Heavy-chain and light-chain mutations at the surface of a plant SUMO protein

The target is a small ubiquitin-related modifier (SUMO) from Anthemideae, the plant tribe that includes daisies and chrysanthemums; the sequence shown may be one domain of it. Proteins of this family are attached to other proteins and change how they behave. The binder is an antibody Fv, made of one heavy-chain and one light-chain variable domain.

Target sequence: MKPVKSEDKKPFGNQSVHINLKVKSQDGMEVSFRIKRNTKLQTLINEYCDKQSKETKGSVILLNGDHFSAEKTPDELEMEDGDEIEFMLHMDGGGGRSSWI

Starting binder, heavy-chain then light-chain: VH: EVQLVESGGGLVQPGRSLRLSCAASGFTVRKDNMHWARQVPGKGLEWVSGIKKGRKTAEYADSVKGRFAMSRDNAKNSLYLEMNSLRTEDTALYYCAKYSFTLTIGQLYYTSVWGQGTTVTVSS VL: DIQMTQSPSSLSASVGDRVTITCRASQSVYFLLSWYQQKPGKAPKLLINSATNLQSGVPPWFSGSGSGTDFTLTISSLQPEDFATYYCQQQYNLRKTFGQGTKVEIK

Computed backbone of the complex, before any changes:
Amino acid sequence: MKPVKSEDKKPFGNQSVHINLKVKSQDGMEVSFRIKRNTKLQTLINEYCDKQSKETKGSVILLNGDHFSAEKTPDELEMEDGDEIEFMLHMDGGGGRSSWI
Amino acid sequence: EVQLVESGGGLVQPGRSLRLSCAASGFTVRKDNMHWARQVPGKGLEWVSGIKKGRKTAEYADSVKGRFAMSRDNAKNSLYLEMNSLRTEDTALYYCAKYSFTLTIGQLYYTSVWGQGTTVTVSS
Amino acid sequence: DIQMTQSPSSLSASVGDRVTITCRASQSVYFLLSWYQQKPGKAPKLLINSATNLQSGVPPWFSGSGSGTDFTLTISSLQPEDFATYYCQQQYNLRKTFGQGTKVEIK
């Protein structure tokens, strides 16, 4: 979540407190977020799902292409500005279910 | 053209240390996931260690954890593998590898680029 | 770690044979699985990414299938240049573990 207050000097405006991330989905949509570095990534995933009317059930969620624990924070995962979370449904690339077959 | 060139291999006695280098060209090592793998002659491939793009913290295979240290030198566009307390089981050809991914509409696409390897022999 | 188990460890086949190699993961890796070919003295060559996607320049008689924990590499008609060792590797997390390899030898 982006800070909504206009007073972002010294302690709140310090770039090390916040991180800019993006969530990219297989449909080509990309949503940017600005969150505190001590925020659990589950919070961001929940916000993304609510905003995009998506569910986590049956989804593969990756950080820069790899599995990660959403209970971790950007600090714990050593994340940087511009890091990407990839949100994918179990699909085989044709809009159907993935190749469970 | 993307290239990876490993160096620093050699013959060492058990218990000693050796540092491998991997010089990269055609891309920036900070911007990609980088890994070390190894292969005992005539045997299979083994993942050794990896570091995500932009990170300082690496992960290690259990067989080398606590003895090996992987690092990235962004100024020299290079990777290093510091190998301490070497054992005869560490004798292998060591490869440096770059792993990349792309998410496009309906598709996650992985690629990898490998160096030629550098040989480490740990023997009395 | 996610253990990757290949079967068989080796096989003998003739040119023209259909060859099937399996790879099982100790937990779901979804479709995040790669297949490599390696010839003596060479670095591994990526054949298939994401379980089913052939790399550019890979002959059409190679194919991959499966998801979750069970994966298959198929060589529909073995060619002389295909005698090699084949490896699966999971791409699910940073600890990119390999299967133990399958050596395909000439009968």
């Amino acid at each position: 979540m982006k800070p909504v207050k206009s007073e972002d000097k010294k302690p709140f405006g310090n770039q090390s407190v916040h991180i800019n991330l993006k969530v990219k989905s297989q449909d080509g949509m990309e949503v940017s977020f600005r969150i505190k570095r001590n925020t659990k990534l589950q919070t961001l995933i929940n916000e993304y799902c609510d905003k995009q009317s998506k569910e986590t059930k049956g989804s593969v969620i990756l950080l820069n292409g790899d599995h990660f624990s959403a209970e971790k924070t950007p600090d714990e995962l050593e994340m940087e500005d511009g890091d990407e979370i990839e949100f994918m449904l179990h699909m085989d690339g044709g809009g159907g279910r993935s190749s469970w077959i | 053209e993307v290239q990876l060139v490993e160096s620093g291999g050699g013959l060492v006695q058990p218990g000693r240390s050796l540092r491998l280098s991997c010089a990269a060209s055609g891309f920036t090592v900070r911007k990609d996931n980088m890994h070390w793998a190894r292969q005992v002659p005539g045997k299979g491939l083994e993942w050794v260690s990896g570091i995500k793009k932009g990170r300082k913290t690496a992960e290690y295979a259990d067989s080398v954890k606590g003895r090996f240290a992987m690092s990235r030198d962004n100024a020299k566009n290079s990777l290093y593998l510091e190998m301490n307390s070497l054992r005869t089981e560490d004798t292998a050809l060591y490869y440096c590898a770059k792993y990349s991914f792309t998410l496009t509409i309906g598709q996650l696409y992985y690629t990898s680029v490998w160096g030629q390897g550098t040989t480490v022999t740990v023997s009395s | 770690d996610i253990q990757m188990t290949q079967s068989p460890s080796s096989l003998s086949a003739s040119v023209g044979d259909r060859v099937t190699i399996t790879c099982r993961a100790s937990q779901s890796v979804y479709f995040l699985l790669s297949w490599y070919q390696q010839k003596p003295g060479k670095a591994p060559k990526l054949l298939i990414n994401s379980a089913t996607n052939l790399q550019s320049g890979v002959p059409p008689w190679f194919s991959g299938s499966g998801s979750g924990t069970d994966f298959t590499l198929t060589i529909s008609s073995l060619q002389p240049e295909d005698f090699a060792t084949y490896y699966c590797q999971q791409q699910y997390n940073l600890r990119k573990t390999f299967g133990q390899g399958t050596k395909v030898e000439i009968k």

Residues are numbered sequentially along each chain, not by an antibody scheme. The structures and the binding outcomes here all come from computation; nothing was measured in a laboratory.

The site on the target has two characters. One is greasy: Val60, Leu62 and Met88 lie on neighbouring strands. The other is acidic: Asp66, Glu78, Glu80, Asp83 and Glu86 spread negative charge around that patch, with Asn64, Gly65 and His67 in a loop close by. In the starting model, the heavy-chain covers much of the strand surface and the acidic rim, while the light-chain reaches Val60, Leu62, Asp66, His67 and Met88.

Each mutant below is compared with the reference, meaning the best design so far. The starting binder is the first reference. Try answering each question before reading on.

1. Would you be so kind as to tell me whether the mutant with serine in place of light-chain Asn93, in CDR-L3, binds the target more tightly or more loosely than the reference does?
Result: Neither; it is predicted to bind about as well, and the reference stays. Asn93 sits at the edge of the interface, making only slight contact with the target's Asp66 and His67. Serine, also small and polar, touches the same two residues just as lightly, so there is probably little to gain or lose here.

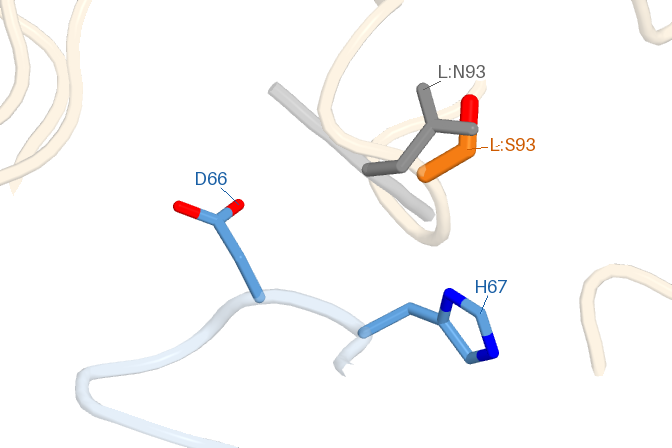
Close-up of serine in place of light-chain Asn93, with the old side chain in gray, the new one in orange and the target's Asp66 and His67 in blue. Throughout, dashed lines are the polar contacts of just the one model drawn; the discussion ignores those that don't recur across predictions.

2. Is this binder improved by serine in place of light-chain Tyr92, also in CDR-L3?
Result: It appears not; predicted binding worsens by a large margin, and the reference stays. Tyr92 lies against the target's His67 and hydrogen-bonds to it through both backbone and side chain. With serine, the model no longer places this residue with confidence. A likely reason is that serine is too small to replace the broad aromatic contact.

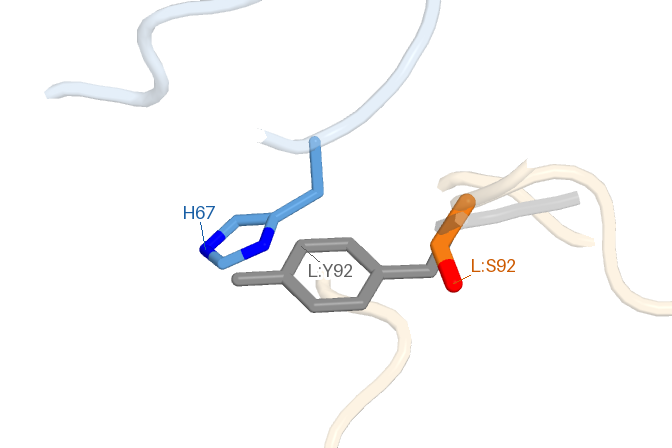
Close-up of serine in place of light-chain Tyr92, with the target's His67.

3. How would histidine in place of heavy-chain Phe101, in CDR-H3, change the interaction with the target?
Result: It is predicted to strengthen it, and this mutant becomes the new reference. Phe101 rests on the target's Asn64, Gly65 and Glu86. His101 keeps the contact with Asn64 and Gly65 and adds a hydrogen bond to Glu86. A polar ring plausibly suits an acidic neighbour better than a purely greasy one.

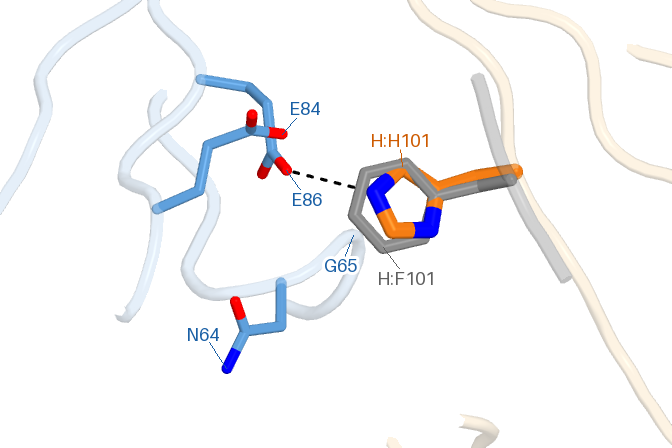
Close-up of histidine in place of heavy-chain Phe101, with the target's Asn64, Gly65, Glu84 and Glu86.

4. Would you kindly say whether the mutant with asparagine in place of heavy-chain Thr57, in CDR-H2, binds more tightly or more loosely than the reference?
Result: Neither; the prediction is about level, and the reference stays. Thr57 hydrogen-bonds to the target's Glu78 through its own backbone. In the mutant, Asn57 has no lasting contact with the target. Since the outcome hardly moves, that single bond probably contributes little.

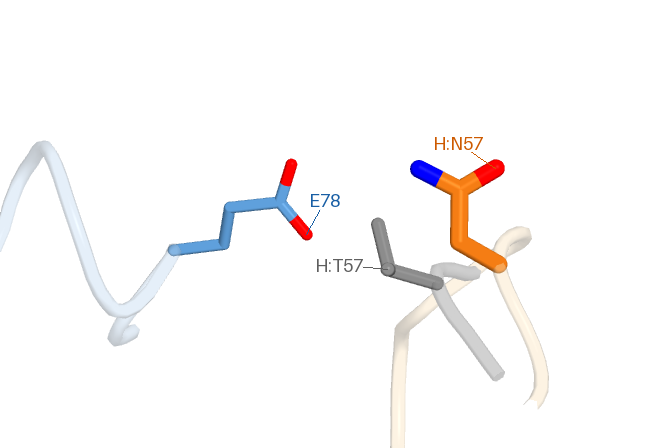
Close-up of asparagine in place of heavy-chain Thr57, with the target's Glu78.

5. Is the binder improved by serine in place of light-chain Phe31, in CDR-L1?
Result: It appears not; binding is predicted to worsen, and the reference stays. Phe31 covers the target's Met88, part of the greasy patch. Ser31 holds no stable contact there. The likely cost is hydrophobic contact, which a small polar side chain cannot supply.

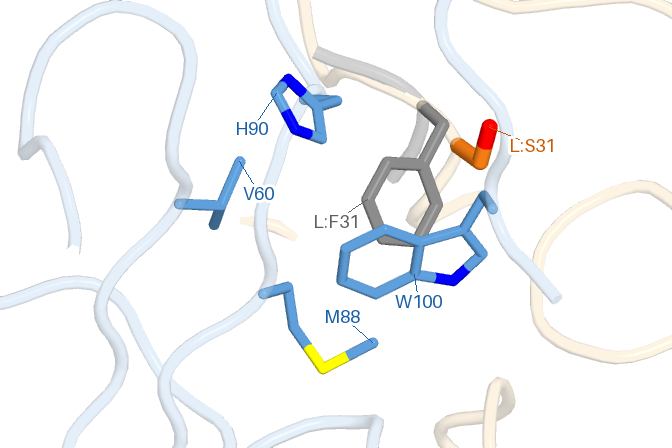
Close-up of serine in place of light-chain Phe31, with the target's Val60, Met88, His90 and Trp100.

6. How would two mutations in CDR-L3, glycine in place of light-chain Tyr92 and methionine in place of light-chain Lys96, change the interaction together?
Result: They are predicted to weaken it greatly, and the reference stays. Tyr92 brings its contact and hydrogen bonds to the target's His67, and Lys96 a salt bridge to Asp66. Neither replacement is placed confidently in the model. Glycine has no side chain and methionine no charge, so both partnerships are probably compromised, but this mutant cannot show how much each change costs.

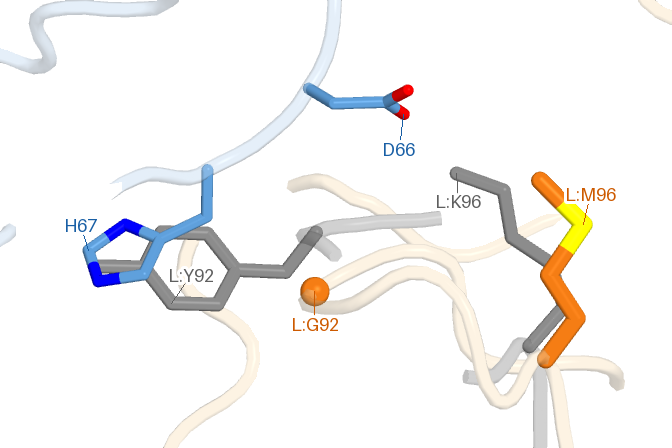
Close-up of glycine in place of light-chain Tyr92 and methionine in place of light-chain Lys96, with the target's Asp66 and His67.

7. Might I ask whether the mutant with alanine in place of heavy-chain Tyr110, in CDR-H3, binds more tightly or more loosely than the reference?
Result: More loosely, unfortunately, according to the prediction; the reference stays. The side chain of Tyr110 hydrogen-bonds to the backbone of the target's Gly65. Ala110 has no polar group to do this and keeps no steady contact. The Thr57 bond to Glu78 also disappears, but the loss at position 110 seems the likelier cause.

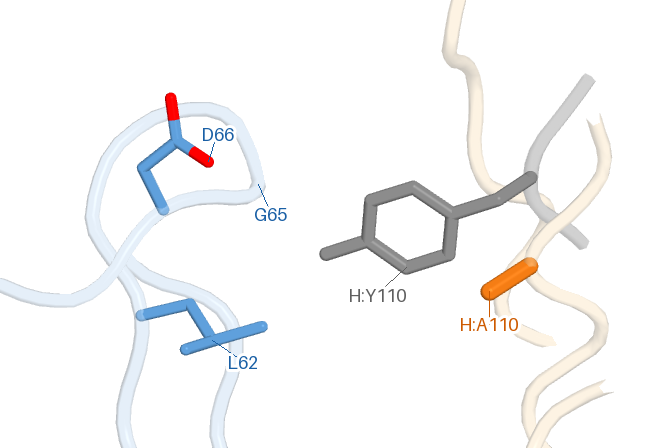
Close-up of alanine in place of heavy-chain Tyr110, with the target's Leu62, Gly65 and Asp66.

8. Does glutamate in place of heavy-chain Arg30, in CDR-H1, improve this binder?
Result: It appears not; predicted binding worsens, and the reference stays. Arg30 forms a salt bridge with the target's Glu80. Glu30 carries the opposite charge and makes no lasting contact, plausibly because two acidic groups repel. Elsewhere, His101 gains contact with Glu86 and light-chain Phe31 with Val60, while light-chain Leu32 loses Leu62 and Thr57 loses its bond to Glu78.

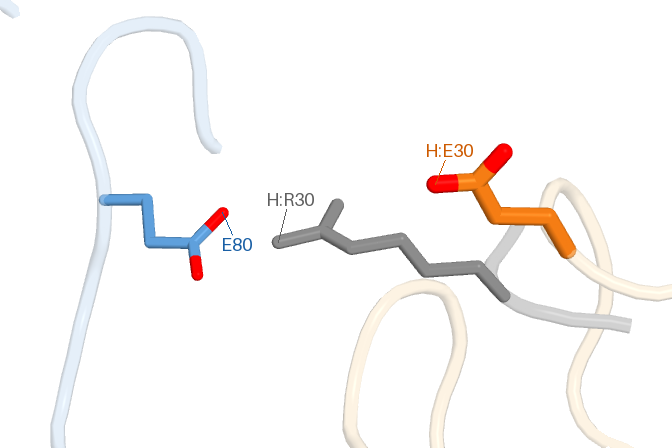
Close-up of glutamate in place of heavy-chain Arg30, with the target's Glu80.

9. How would methionine in place of light-chain Tyr92 change the interaction with the target?
Result: It is predicted to weaken it, and the reference stays. Met92 still lies against the target's His67 and keeps the backbone-to-backbone hydrogen bond, but the side-chain hydrogen bond is gone. Methionine can fill space but lacks tyrosine's hydroxyl, which may explain the loss. Heavy-chain Leu108 gains contact with Leu62, and Thr57 loses its bond to Glu78.

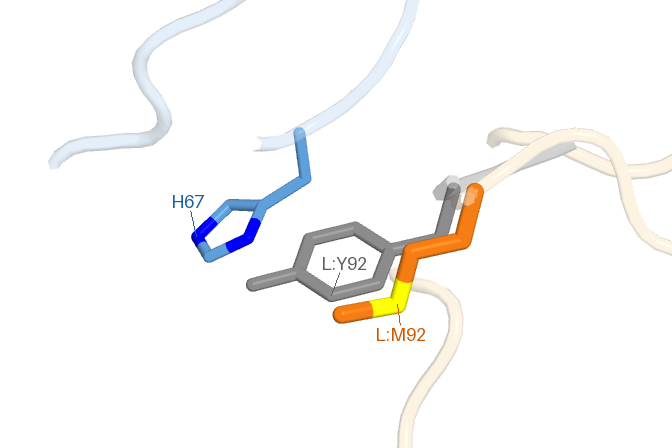
Close-up of methionine in place of light-chain Tyr92, with the target's His67.

10. Could you tell me whether the mutant with two CDR-H3 mutations, valine in place of heavy-chain Ile105 and phenylalanine in place of heavy-chain Leu108, binds more tightly or more loosely than the reference?
Result: More tightly than the reference, by prediction, so it becomes the new one. Val105 touches the target's Gln26, Asp27 and Gly28 as lightly as Ile105 did. Leu108 contacts Met88, whereas Phe108 covers both Leu62 and Met88. The larger ring may suit the greasy patch, though the two mutations are not separated here. Around them, Tyr110 exchanges its bond to Gly65 for one to Asp66, light-chain Phe31 gains Val60, and Thr57 loses its bond to Glu78.

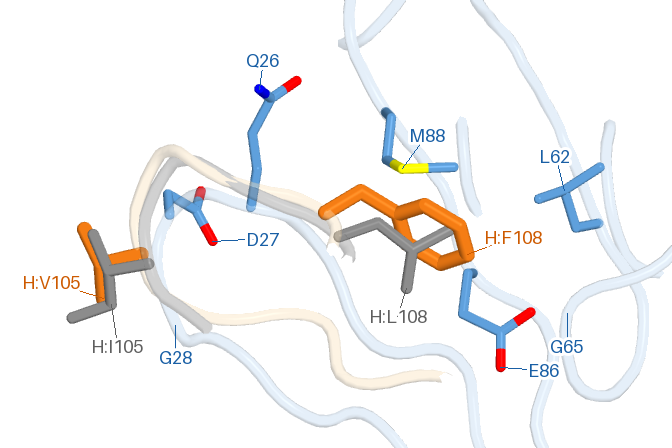
Close-up of phenylalanine in place of heavy-chain Leu108 and valine in place of heavy-chain Ile105, with the target's Gln26, Asp27, Gly28, Leu62, Gly65, Glu86 and Met88.

11. Is this binder improved by phenylalanine in place of heavy-chain Gly106, in CDR-H3?
Result: It appears not; the predicted loss is large, and the reference stays. Gly106 pairs with the target's Gln26, backbone to backbone. Phe106 loses that bond and only grazes Gln26, Ser98 and Trp100. A bulky ring probably does not fit where there was no side chain. Contacts from Lys53 to Asn64 and from Tyr110 to Gly65 are lost as well.

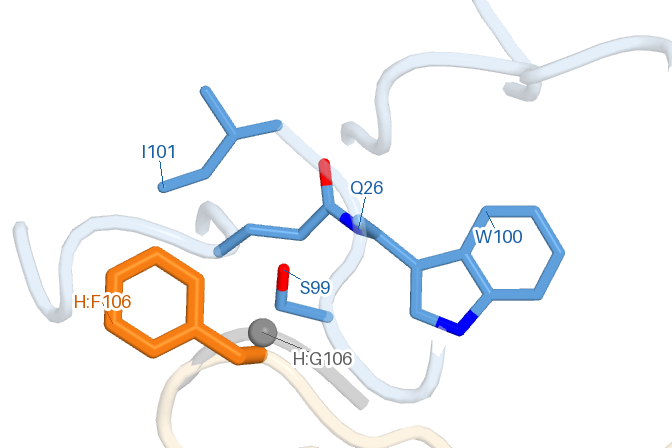
Close-up of phenylalanine in place of heavy-chain Gly106, with the target's Gln26, Ser99, Trp100 and Ile101.

12. How would serine in place of heavy-chain Gln107, in CDR-H3, change the interaction with the target?
Result: It likely wouldn't change it; the prediction is about level, and the reference stays. Neither Gln107 nor Ser107 has a steady contact with the target, which fits a position that plays little direct part in binding.

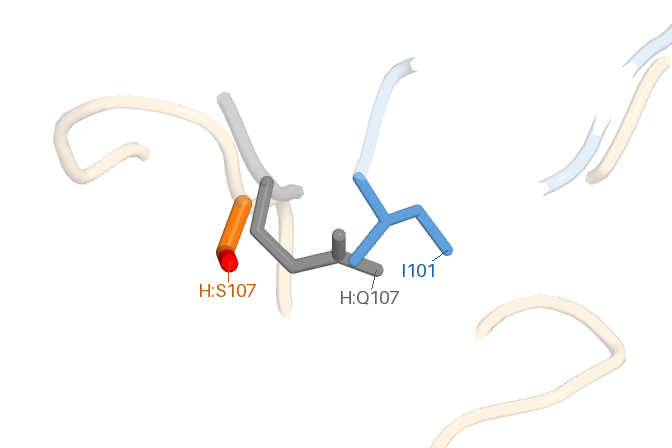
Close-up of serine in place of heavy-chain Gln107, with the target's Ile101.

13. Would you be so good as to say whether the mutant with arginine in place of heavy-chain Tyr110 binds more tightly or more loosely than the reference?
Result: More tightly, the prediction says, and this mutant becomes the new reference. Tyr110 touches the target's Gly65 and hydrogen-bonds to Asp66. Arg110 hydrogen-bonds to the backbone of Gly65 instead, while Lys53 loses its contact with Asn64. The contact changes alone do not clearly explain the gain; a positive charge near acidic Asp66 may help.

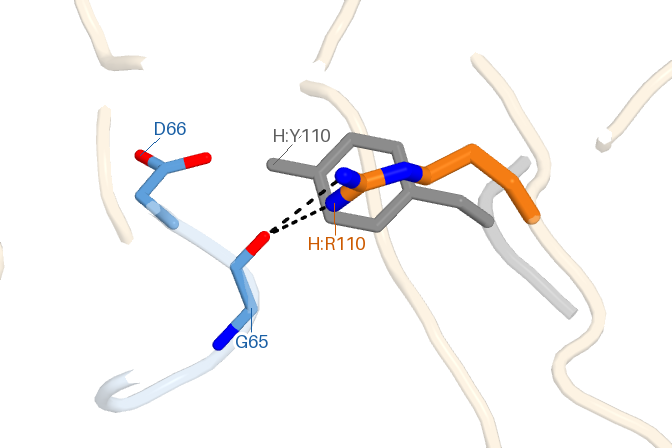
Close-up of arginine in place of heavy-chain Tyr110, with the target's Gly65 and Asp66.

14. Is the binder improved by two heavy-chain mutations together, arginine in place of Lys53 in CDR-H2 and glutamate in place of Thr102 in CDR-H3?
Result: It appears not; predicted binding is about unchanged, and the reference stays. Lys53 forms a salt bridge with the target's Asp83, and Arg53 forms the same one, as its matching charge would suggest. Position 102 has no steady contact before or after.

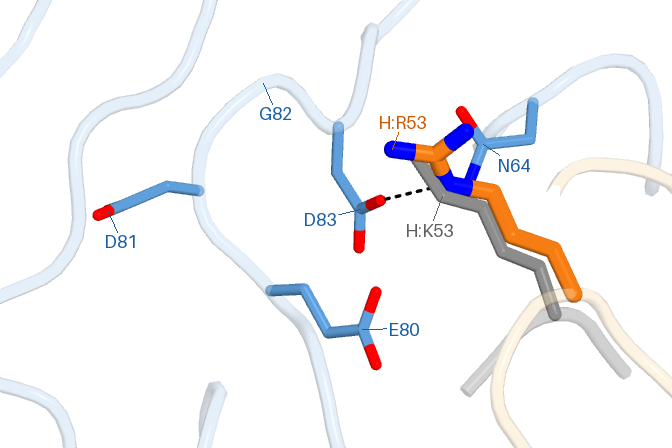
Close-up of arginine in place of heavy-chain Lys53, with the target's Asn64, Glu80, Asp81, Gly82 and Asp83.

15. How would valine in place of heavy-chain Phe108 change the interaction with the target?
Result: It is predicted to weaken it, and the reference stays. Phe108 covers the target's Leu62, Glu86 and Met88; Val108 reaches only Met88. The smaller side chain probably leaves part of the greasy patch uncovered. His101 also loses its contact with Asn64.

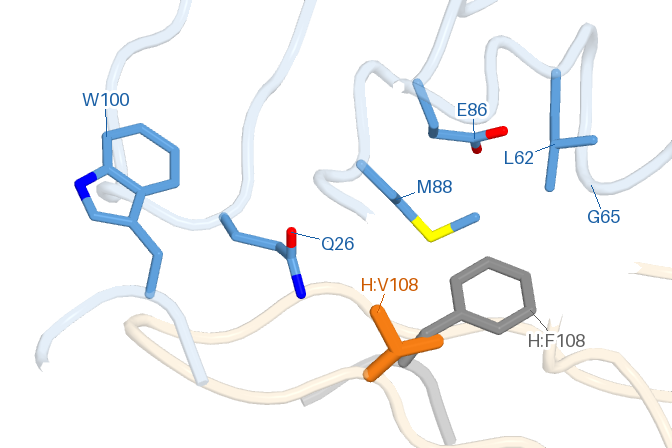
Close-up of valine in place of heavy-chain Phe108, with the target's Gln26, Leu62, Gly65, Glu86, Met88 and Trp100.

The best design is therefore the mutant from trial 13. It carries His101, Val105, Phe108 and Arg110 in the heavy-chain, with the light-chain unchanged, and is predicted to bind far better than the starting binder.

Final binder, heavy-chain then light-chain: VH: EVQLVESGGGLVQPGRSLRLSCAASGFTVRKDNMHWARQVPGKGLEWVSGIKKGRKTAEYADSVKGRFAMSRDNAKNSLYLEMNSLRTEDTALYYCAKYSHTLTVGQFYRTSVWGQGTTVTVSS VL: DIQMTQSPSSLSASVGDRVTITCRASQSVYFLLSWYQQKPGKAPKLLINSATNLQSGVPPWFSGSGSGTDFTLTISSLQPEDFATYYCQQQYNLRKTFGQGTKVEIK

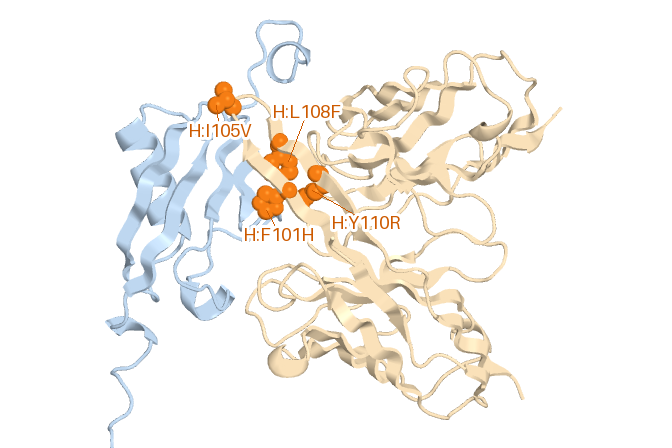
The whole final complex, with the target in pale blue, the binder in pale orange and the side chains that differ from the start as orange spheres.

What this target wants from a binder

The predictions favor matching the site's two characters. Over the greasy patch of Leu62 and Met88, they favor a large aromatic side chain at heavy-chain 108: valine does worse than phenylalanine there, while the gain over leucine came together with a change at 105. Light-chain Phe31 serves the same patch, and serine is a poor substitute.

Along the acidic rim, they favor positive or polar groups: Arg30 facing Glu80, Lys53 or Arg53 facing Asp83, and His101 bonding to Glu86. At heavy-chain 110, arginine ranks above tyrosine, and alanine falls below tyrosine. Light-chain Lys96 pairs with Asp66, but its worth was never tested alone.

Light-chain Tyr92 looks hardest to replace: methionine costs something and serine far more. Heavy-chain Gly106 is best left without a side chain, judging by phenylalanine, the only alternative tried.

What to avoid, then, is negative charge at heavy-chain 30, small side chains at the aromatic contact positions, and bulk at 106. Light-chain 93 and heavy-chain 57 and 107 tolerate the changes tried, so they seem less promising places to look for gains.